Side-chain changes in a minibinder designed against an Achromobacter CdiI protein

The target was the CdiI C-terminal domain-containing protein from Achromobacter.

Target sequence: MGEKMSFGISLKGEVLKEFDETVLRGEVEIDGYKESFFAPVGYWSKDDYLRSWKQSLAEGLQNGRHSALLTSMRDPEVSNFLFYWVVFIEGEDAYIQNSVLFLDELSAPFVPDNVNIYIPERAEINEDGMIVSQWKIGVSSIVDFYHTL

Starting minibinder sequence: MKELEKEIFKLIKNKNAKDRFRRTFKRFLKSYEEIKEKSKNMSPEEREEEVEELLAEIEMIQIQVKEDFIDDKEVQKKIVKKFKKLYKEVKKLL

In silico complex, binder last:
């Protein structure tokens, strides 16, 4: 029986060489919407990404705020920004967005274990006045995914 | 620089990718203009370091843009060509 989860994020096991980096192909799925990404694995391993996702979700589900799921972790000394999907929790609803974290705007060095503290409040209009793409799903779908990690 | 930004932006179809490009490129442009203005007072070693950082930033942005086109080599070639022009503009600061 094929199960279709309302929310998921995953990494393939095959290491590829793309864009002069070693990467894993990844995918985010949100209520039938799918988006691919490439996770560089020169700095973090696959297990590092999965561990970070699990920790971030555990925190956000526990405190009812949000969880950042990093998809592009490179050495902070080499890159000034990181990409992530964020799950904002608001009661029984989860709002999911994709965004960029700018590391050189932080008042202190980036600490990956604390990624959730760097995430601003959810906004539906960005600083350029444009509507932010977002998906609304039940928090239960986030909980279901969390238990698969 | 702004013309190349517009040309690259038009190639990107995914809305999340467009947003990531716009935000990261905006930051690159701010840094580029600051270094361009300060470059006249830099030693050759300082300029080389700053230019290397700008080039590294462009490389990260290029990787981001190519994610939407991993399976479309024709579009990837167009993206690479446009970023090569960006590299050349930044290297003029040396």
């Amino acid at each position: 029986m094929g199960e279709k989860m309302s929310f998921g994020i995953s990494l393939k096991g095959e290491v590829l060489k793309e864009f002069d980096e070693t990467v894993l192909r990844g995918e985010v799925e949100i209520d039938g919407y799918k988006e691919s990404f490439f996770a560089p694995v020169g700095y973090w391993s696959k297990d590092d990404y999965l561990r970070s996702w699990k920790q971030s979700l555990a925190e956000g589900l526990q405190n009812g705020r949000h969880s950042a799921l990093l998809t592009s972790m490179r050495d902070p000394e080499v890159s000034n920004f990181l990409f992530y999907w964020v799950v904002f929790i608001e009661g029984e609803d989860a709002y999911i967005q994709n965004s960029v974290l700018f590391l050189d705007e932080l008042s202190a060095p980036f600490v990956p274990d604390n990624v959730n503290i760097y995430i601003p409040e959810r906004a539906e209009i960005n600083e350029d006045g444009m509507i932010v793409s977002q998906w609304k799903i039940g928090v239960s779908s986030i909980v279901d995914f969390y238990h698969t990690l | 620089m702004k013309e190349l930004e517009k040309e690259i932006f038009k190639l990107i179809k995914n809305k999340n990718a467009k947003d990531r490009f716009r935000r990261t490129f905006k930051r690159f442009l701010k840094s580029y203009e600051e270094i361009k203005e300060k470059s006249k007072n830099m030693s050759p070693e300082e300029r080389e370091e700053e230019v290397e950082e700008l080039l590294a930033e462009i490389e990260m942005i290029q990787i981001q843009v190519k994610e939407d086109f991993i399976d479309d080599k024709e579009v990837q070639k167009k993206i690479v060509k446009k970023f090569k022009k960006l590299y050349k503009e930044v290297k003029k600061l040396l």

All structures and binding outcomes described here were predicted by computation, and none was measured.

The first design carried the binder mutations N14->A, M60->T and E67->M, and it was level in the prediction with the starting sequence, which served as the baseline. A14 gave up a hydrogen bond from a binder loop to target Y33. In helix 3, the smaller T60 kept target F81 but no longer reached R74, while M67 moved from target F38 to F19 and V23. These changes may have been individually minor or may have offset one another.

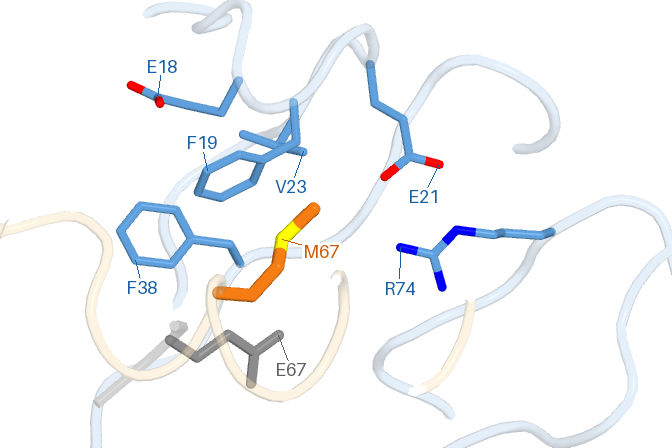
E67->M near target F19, V23 and F38, with the old side chain in gray, the new one in orange and target residues in blue. These views use one predicted model apiece and draw its polar contacts as dashes; the description keeps to bonds found in a majority of the models.

R23->E, in helix 2, produced no appreciable predicted change. The arginine had formed a hydrogen bond to target S99 and a salt bridge to E127, whereas the glutamate simply lay against F102. Since even a charge reversal was tolerated, those two polar contacts appeared dispensable.

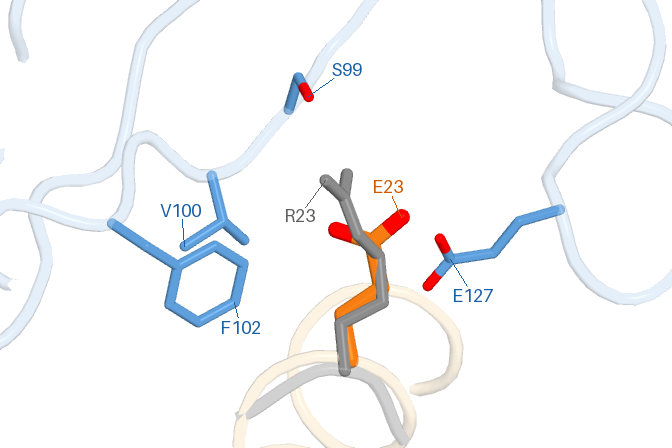
R23->E with target S99, V100, F102 and E127.

Combining D19->N, R20->E and R22->K in helix 2 caused a large predicted loss, and the binder could no longer be placed reliably. In the baseline, D19 hydrogen-bonded to target N126 and R22 only grazed the target. R20 did much more, pairing with target E35, hydrogen-bonding to N98 and resting on F83 and V100. Putting a negative charge beside E35 was a plausible cause, although it was not tested alone.

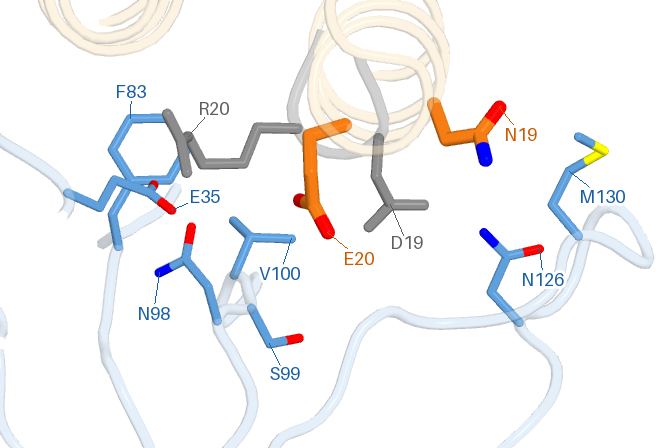
R20->E and D19->N with target E35, F83, N98, V100 and N126.

With I63->H, the calculation favored neither the design nor the baseline. This helix 3 side chain exchanged contact with target F19 for contact with F38, and binder R27 switched a salt bridge from target D104 to E127. Trading one aromatic neighbor for another apparently made little difference.

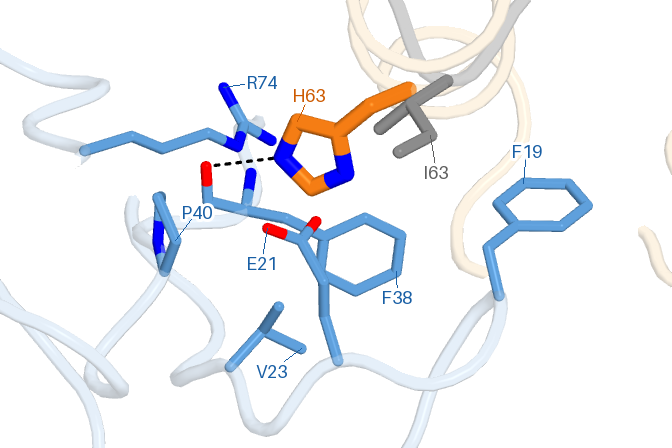
I63->H with target F19, V23 and F38.

The design bearing R20->S, R23->M and M60->Y came out far behind in the prediction and yielded no trustworthy complex. Serine is too short and lacks the charge to replace the R20 salt bridge with target E35. Methionine removed the polar group at position 23, and tyrosine brought a rigid ring to where M60 had fitted against target R74 and F81. The effects could not be separated, but R20 had again been replaced.

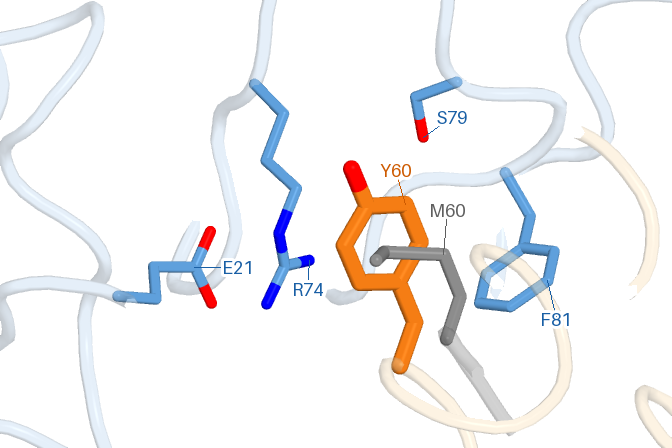
M60->Y with target R74, S79 and F81.

R27->Y was neutral in the calculation. In helix 2, R27 had lain against target F102 and formed salt bridges with D104 and E105. The tyrosine lost both bridges, but it spread across N80, F81 and F102 and hydrogen-bonded to D104. A broader contact surface and a retained polar link seemed to compensate for the missing charge.

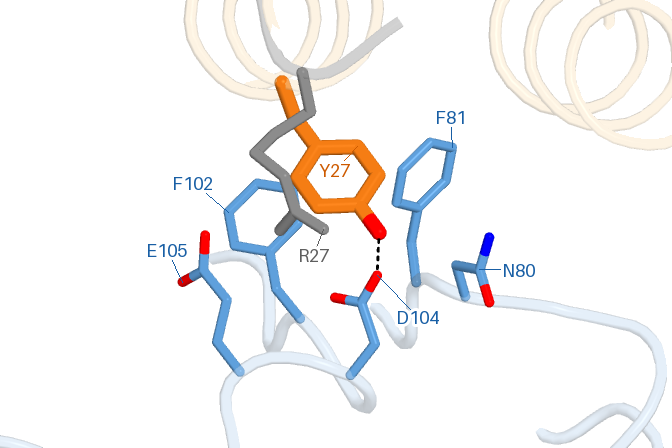
R27->Y with target N80, F81, F102, D104 and E105.

On its own, R22->K left the prediction essentially unchanged. The arginine had only brushed target D128 and M130, and the lysine brushed M130. This pointed to R20->E or D19->N as the source of the earlier loss in which R22->K had taken part.

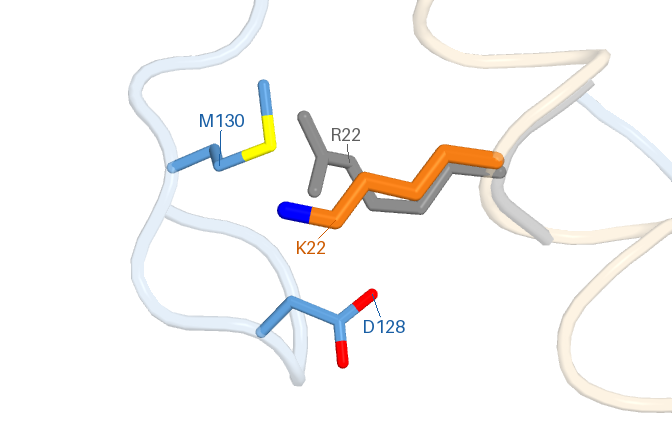
R22->K with target D128 and M130.

I70->K was disfavored by the calculation. From the loop after helix 3, the isoleucine had nestled against target E18, F19 and F38. The lysine left all three and hydrogen-bonded to S36, and binder K66 also lost contact with F19. One new hydrogen bond was probably poor compensation for uncovering an aromatic patch.

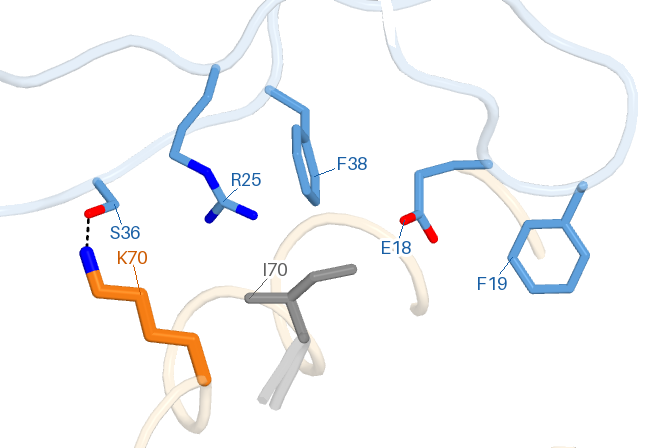
I70->K with target E18, F19, S36 and F38.

Together, R23->M, K66->S and I70->R gave a predicted loss. M23 traded polar contacts for nonpolar ones with target V100 and F102, and S66 still touched F19. Like the lysine before it, R70 abandoned the aromatic patch for target S36, and it also brought its positive charge close to target R25. Position 70 was therefore the likeliest source of the loss, though the other mutations may have contributed.

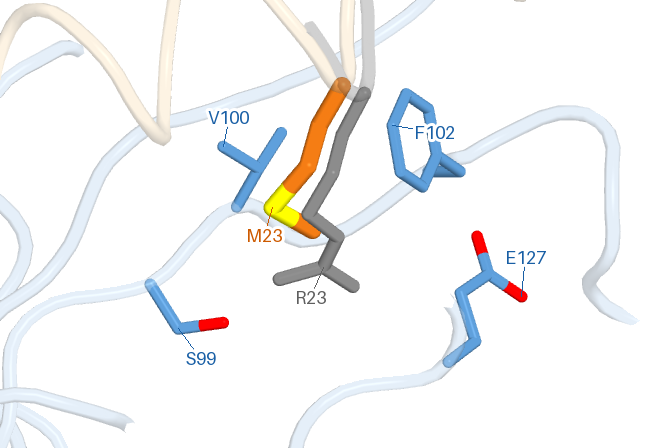
R23->M with target S99, V100, F102 and E127.

The single mutation R27->L came out behind in the prediction. Leucine contacted target F81 and F102 but could offer nothing to the carboxylates of D104 and E105, and binder T24 shifted from target F102 to F83. Comparison with the tolerated tyrosine suggested that position 27 could do without a charge provided that it still had a polar group for this acidic pair.

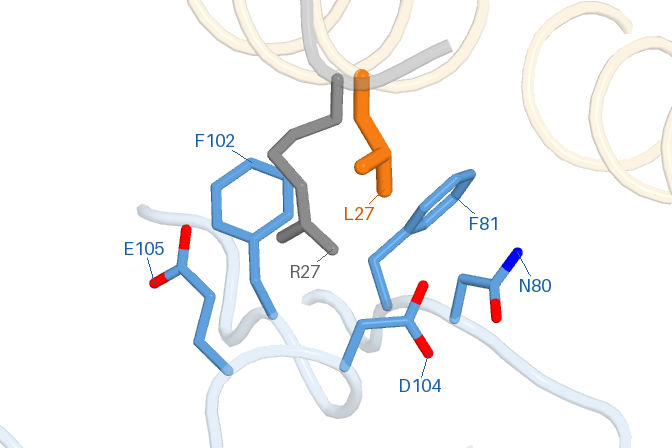
R27->L with target F81, F102, D104 and E105.

A large predicted loss followed R20->Q, R23->Q and K26->H, with no dependable binding geometry. These mutations removed three positive charges from helix 2, which had paired with target E35, E127 and D128, respectively. Glutamine can still form hydrogen bonds, so the result hinted that polarity without charge was insufficient along this face.

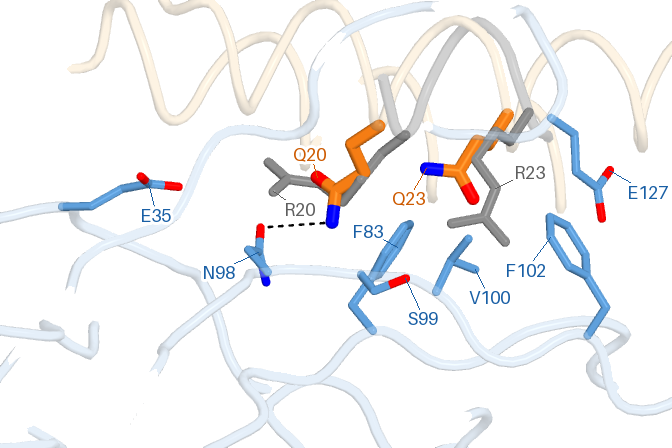
R20->Q and R23->Q with target E35, N98, S99 and E127.

At the same positions, R20->H, R23->Y and K26->M were strongly disfavored by the calculation, and the binder's placement was again uncertain. Neither the rings nor the methionine would be expected to restore the salt bridges. Every design lacking R20 had now lost a well-defined complex, whereas R23 had been replaced without that consequence. This implicated R20 as an anchor and left the role of K26 unresolved.

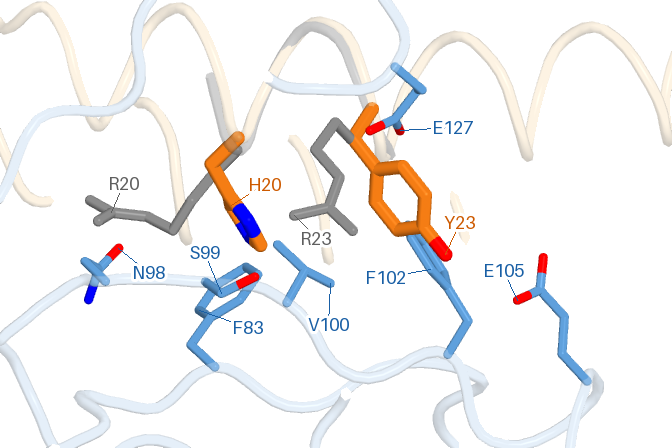
R20->H and R23->Y, laid onto the baseline's pose, with target F83, N98, V100, F102 and E127.

K15->Q, R27->L and I61->M together fell far behind in the prediction. Position 15 had only marginal contact with the target before and after. L27 again lacked the salt bridges to target D104 and E105, and M61 merely skimmed target F81, against which I61 had sat firmly. The loss exceeded that of R27->L alone, so the other mutations presumably added to it, perhaps through the looser contact with F81.

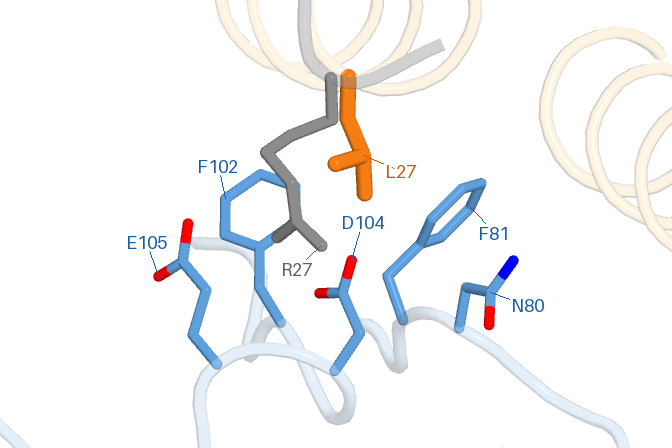
R27->L with target N80, F81, F102, D104 and E105.

I61->P resulted in a predicted loss. The proline still touched target F81, and new contacts appeared nearby, including a salt bridge from binder K66 to target E18. The contacts thus did not explain the outcome. Proline lacks the backbone amide hydrogen needed within a helix and may have strained helix 3.

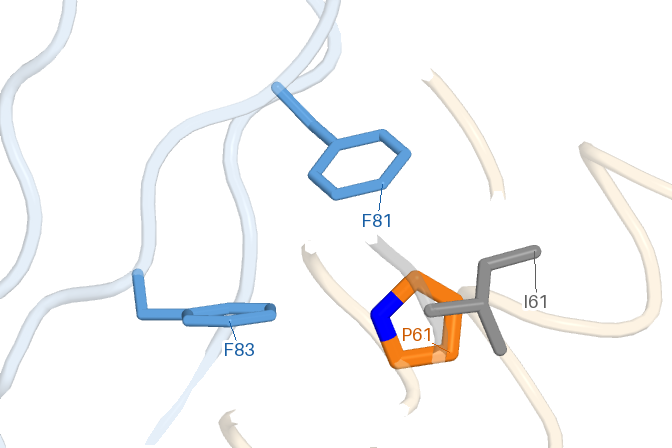
I61->P with target F81 and F83.

The calculation strongly disfavored the combination of N14->W, R23->N and R27->K. W14 lost the hydrogen bond to target Y33, and N23 lost the links to S99 and E127, leaving both with only glancing contacts. K27 preserved the salt bridges to target D104 and E105, but binder N16 and R20 lost some contact with target N98 and V100, respectively. Positions 14 and 23 had each tolerated another substitution, so the size of this loss was not readily explained.

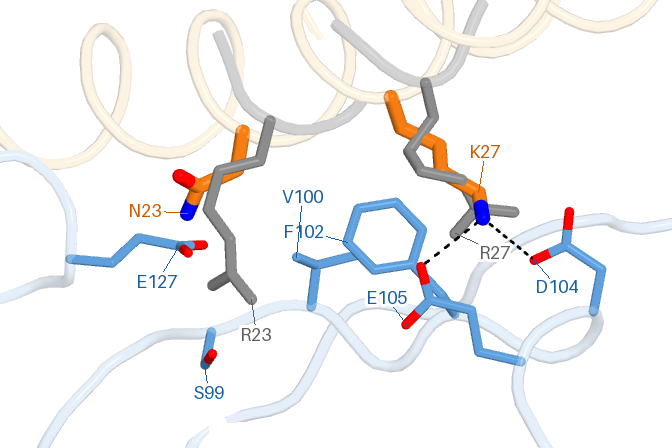
R27->K and R23->N with target S99, F102, D104, E105 and E127.

K66->L came out ahead in the prediction and became the new baseline. Both side chains lay against target F19 from helix 3, but leucine offers a branched, wholly nonpolar surface with no charged tip to keep solvated, which probably suited the phenyl ring better. Elsewhere, binder R27 exchanged its salt bridge with target D104 for one with E127.

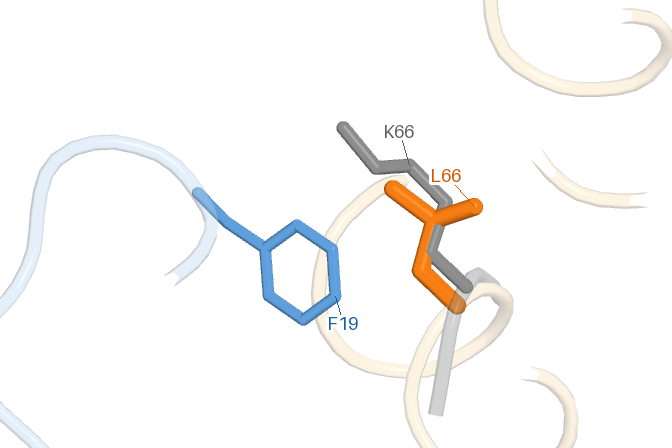
K66->L with target F19.

Adding D19->E, R27->H and Q64->H to this baseline brought a predicted gain, and all three were retained. E19 kept the hydrogen bond to target N126. H27 gave up salt bridges to target E105 and E127, but it rested on F102 and E105 and hydrogen-bonded to D104, recalling the way tyrosine had combined a ring with a polar group. H64 stayed against target F83 and added a hydrogen bond to R74. Both histidines seemed suited to these mixed aromatic and polar surroundings, but the gain could not be assigned to any one mutation.

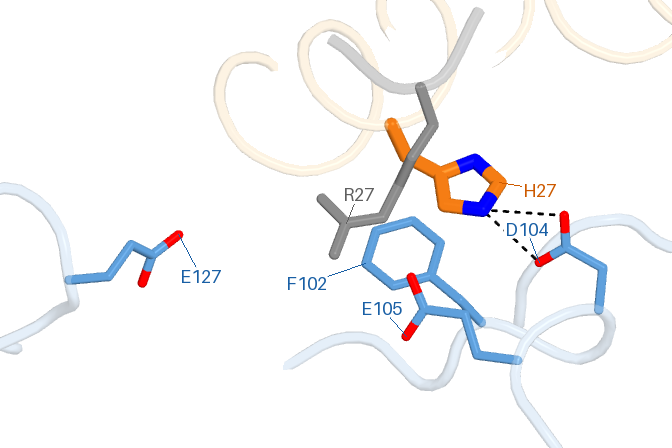
R27->H with target F102, D104, E105 and E127.

The best design overall therefore carried D19->E, R27->H, Q64->H and K66->L. It came out far ahead of the starting sequence in the prediction, and its interface was modelled with confidence.

Final minibinder sequence: MKELEKEIFKLIKNKNAKERFRRTFKHFLKSYEEIKEKSKNMSPEEREEEVEELLAEIEMIQIHVLEDFIDDKEVQKKIVKKFKKLYKEVKKLL

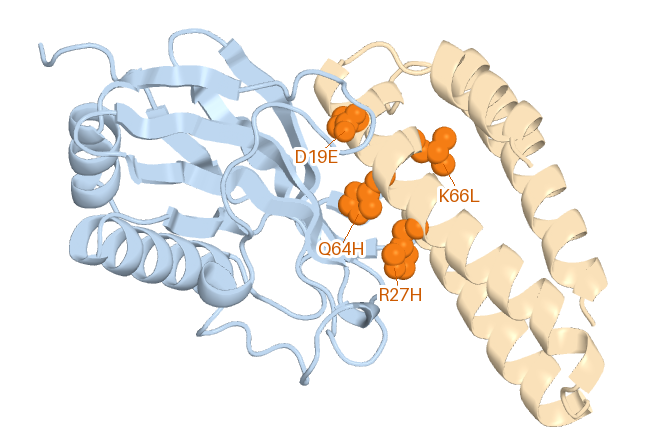
The whole final complex, with the target in pale blue, the binder in pale orange and the side chains that differ from the start as orange spheres.

Overall, the predictions favored a binder that met the target's acidic residues with helix 2 and covered its exposed phenylalanines with helix 3 and the following loop. In helix 2, they pointed to arginine at position 20, reaching target E35, N98 and F83, although it was only ever replaced alongside other residues. The same caution applied to K26, which paired with target D128. Position 27 was best served by a side chain able to lie on target F102 while bonding to D104 or E105, as arginine, tyrosine and histidine did. Positions 22, 23 and 63 each tolerated a single substitution.

Along helix 3 and its loop, the predictions favored isoleucine at 61 against target F81, leucine at 66 against F19 and isoleucine at 70 against F38. Histidine at 64, touching target F83 and R74, and glutamate at 19, bonded to target N126, were supported only as part of a combination. The changes to avoid, by these calculations, were removing R20 or stripping helix 2 of its positive charges, placing a purely nonpolar residue at 27, introducing proline at 61, and putting a positive charge at 70.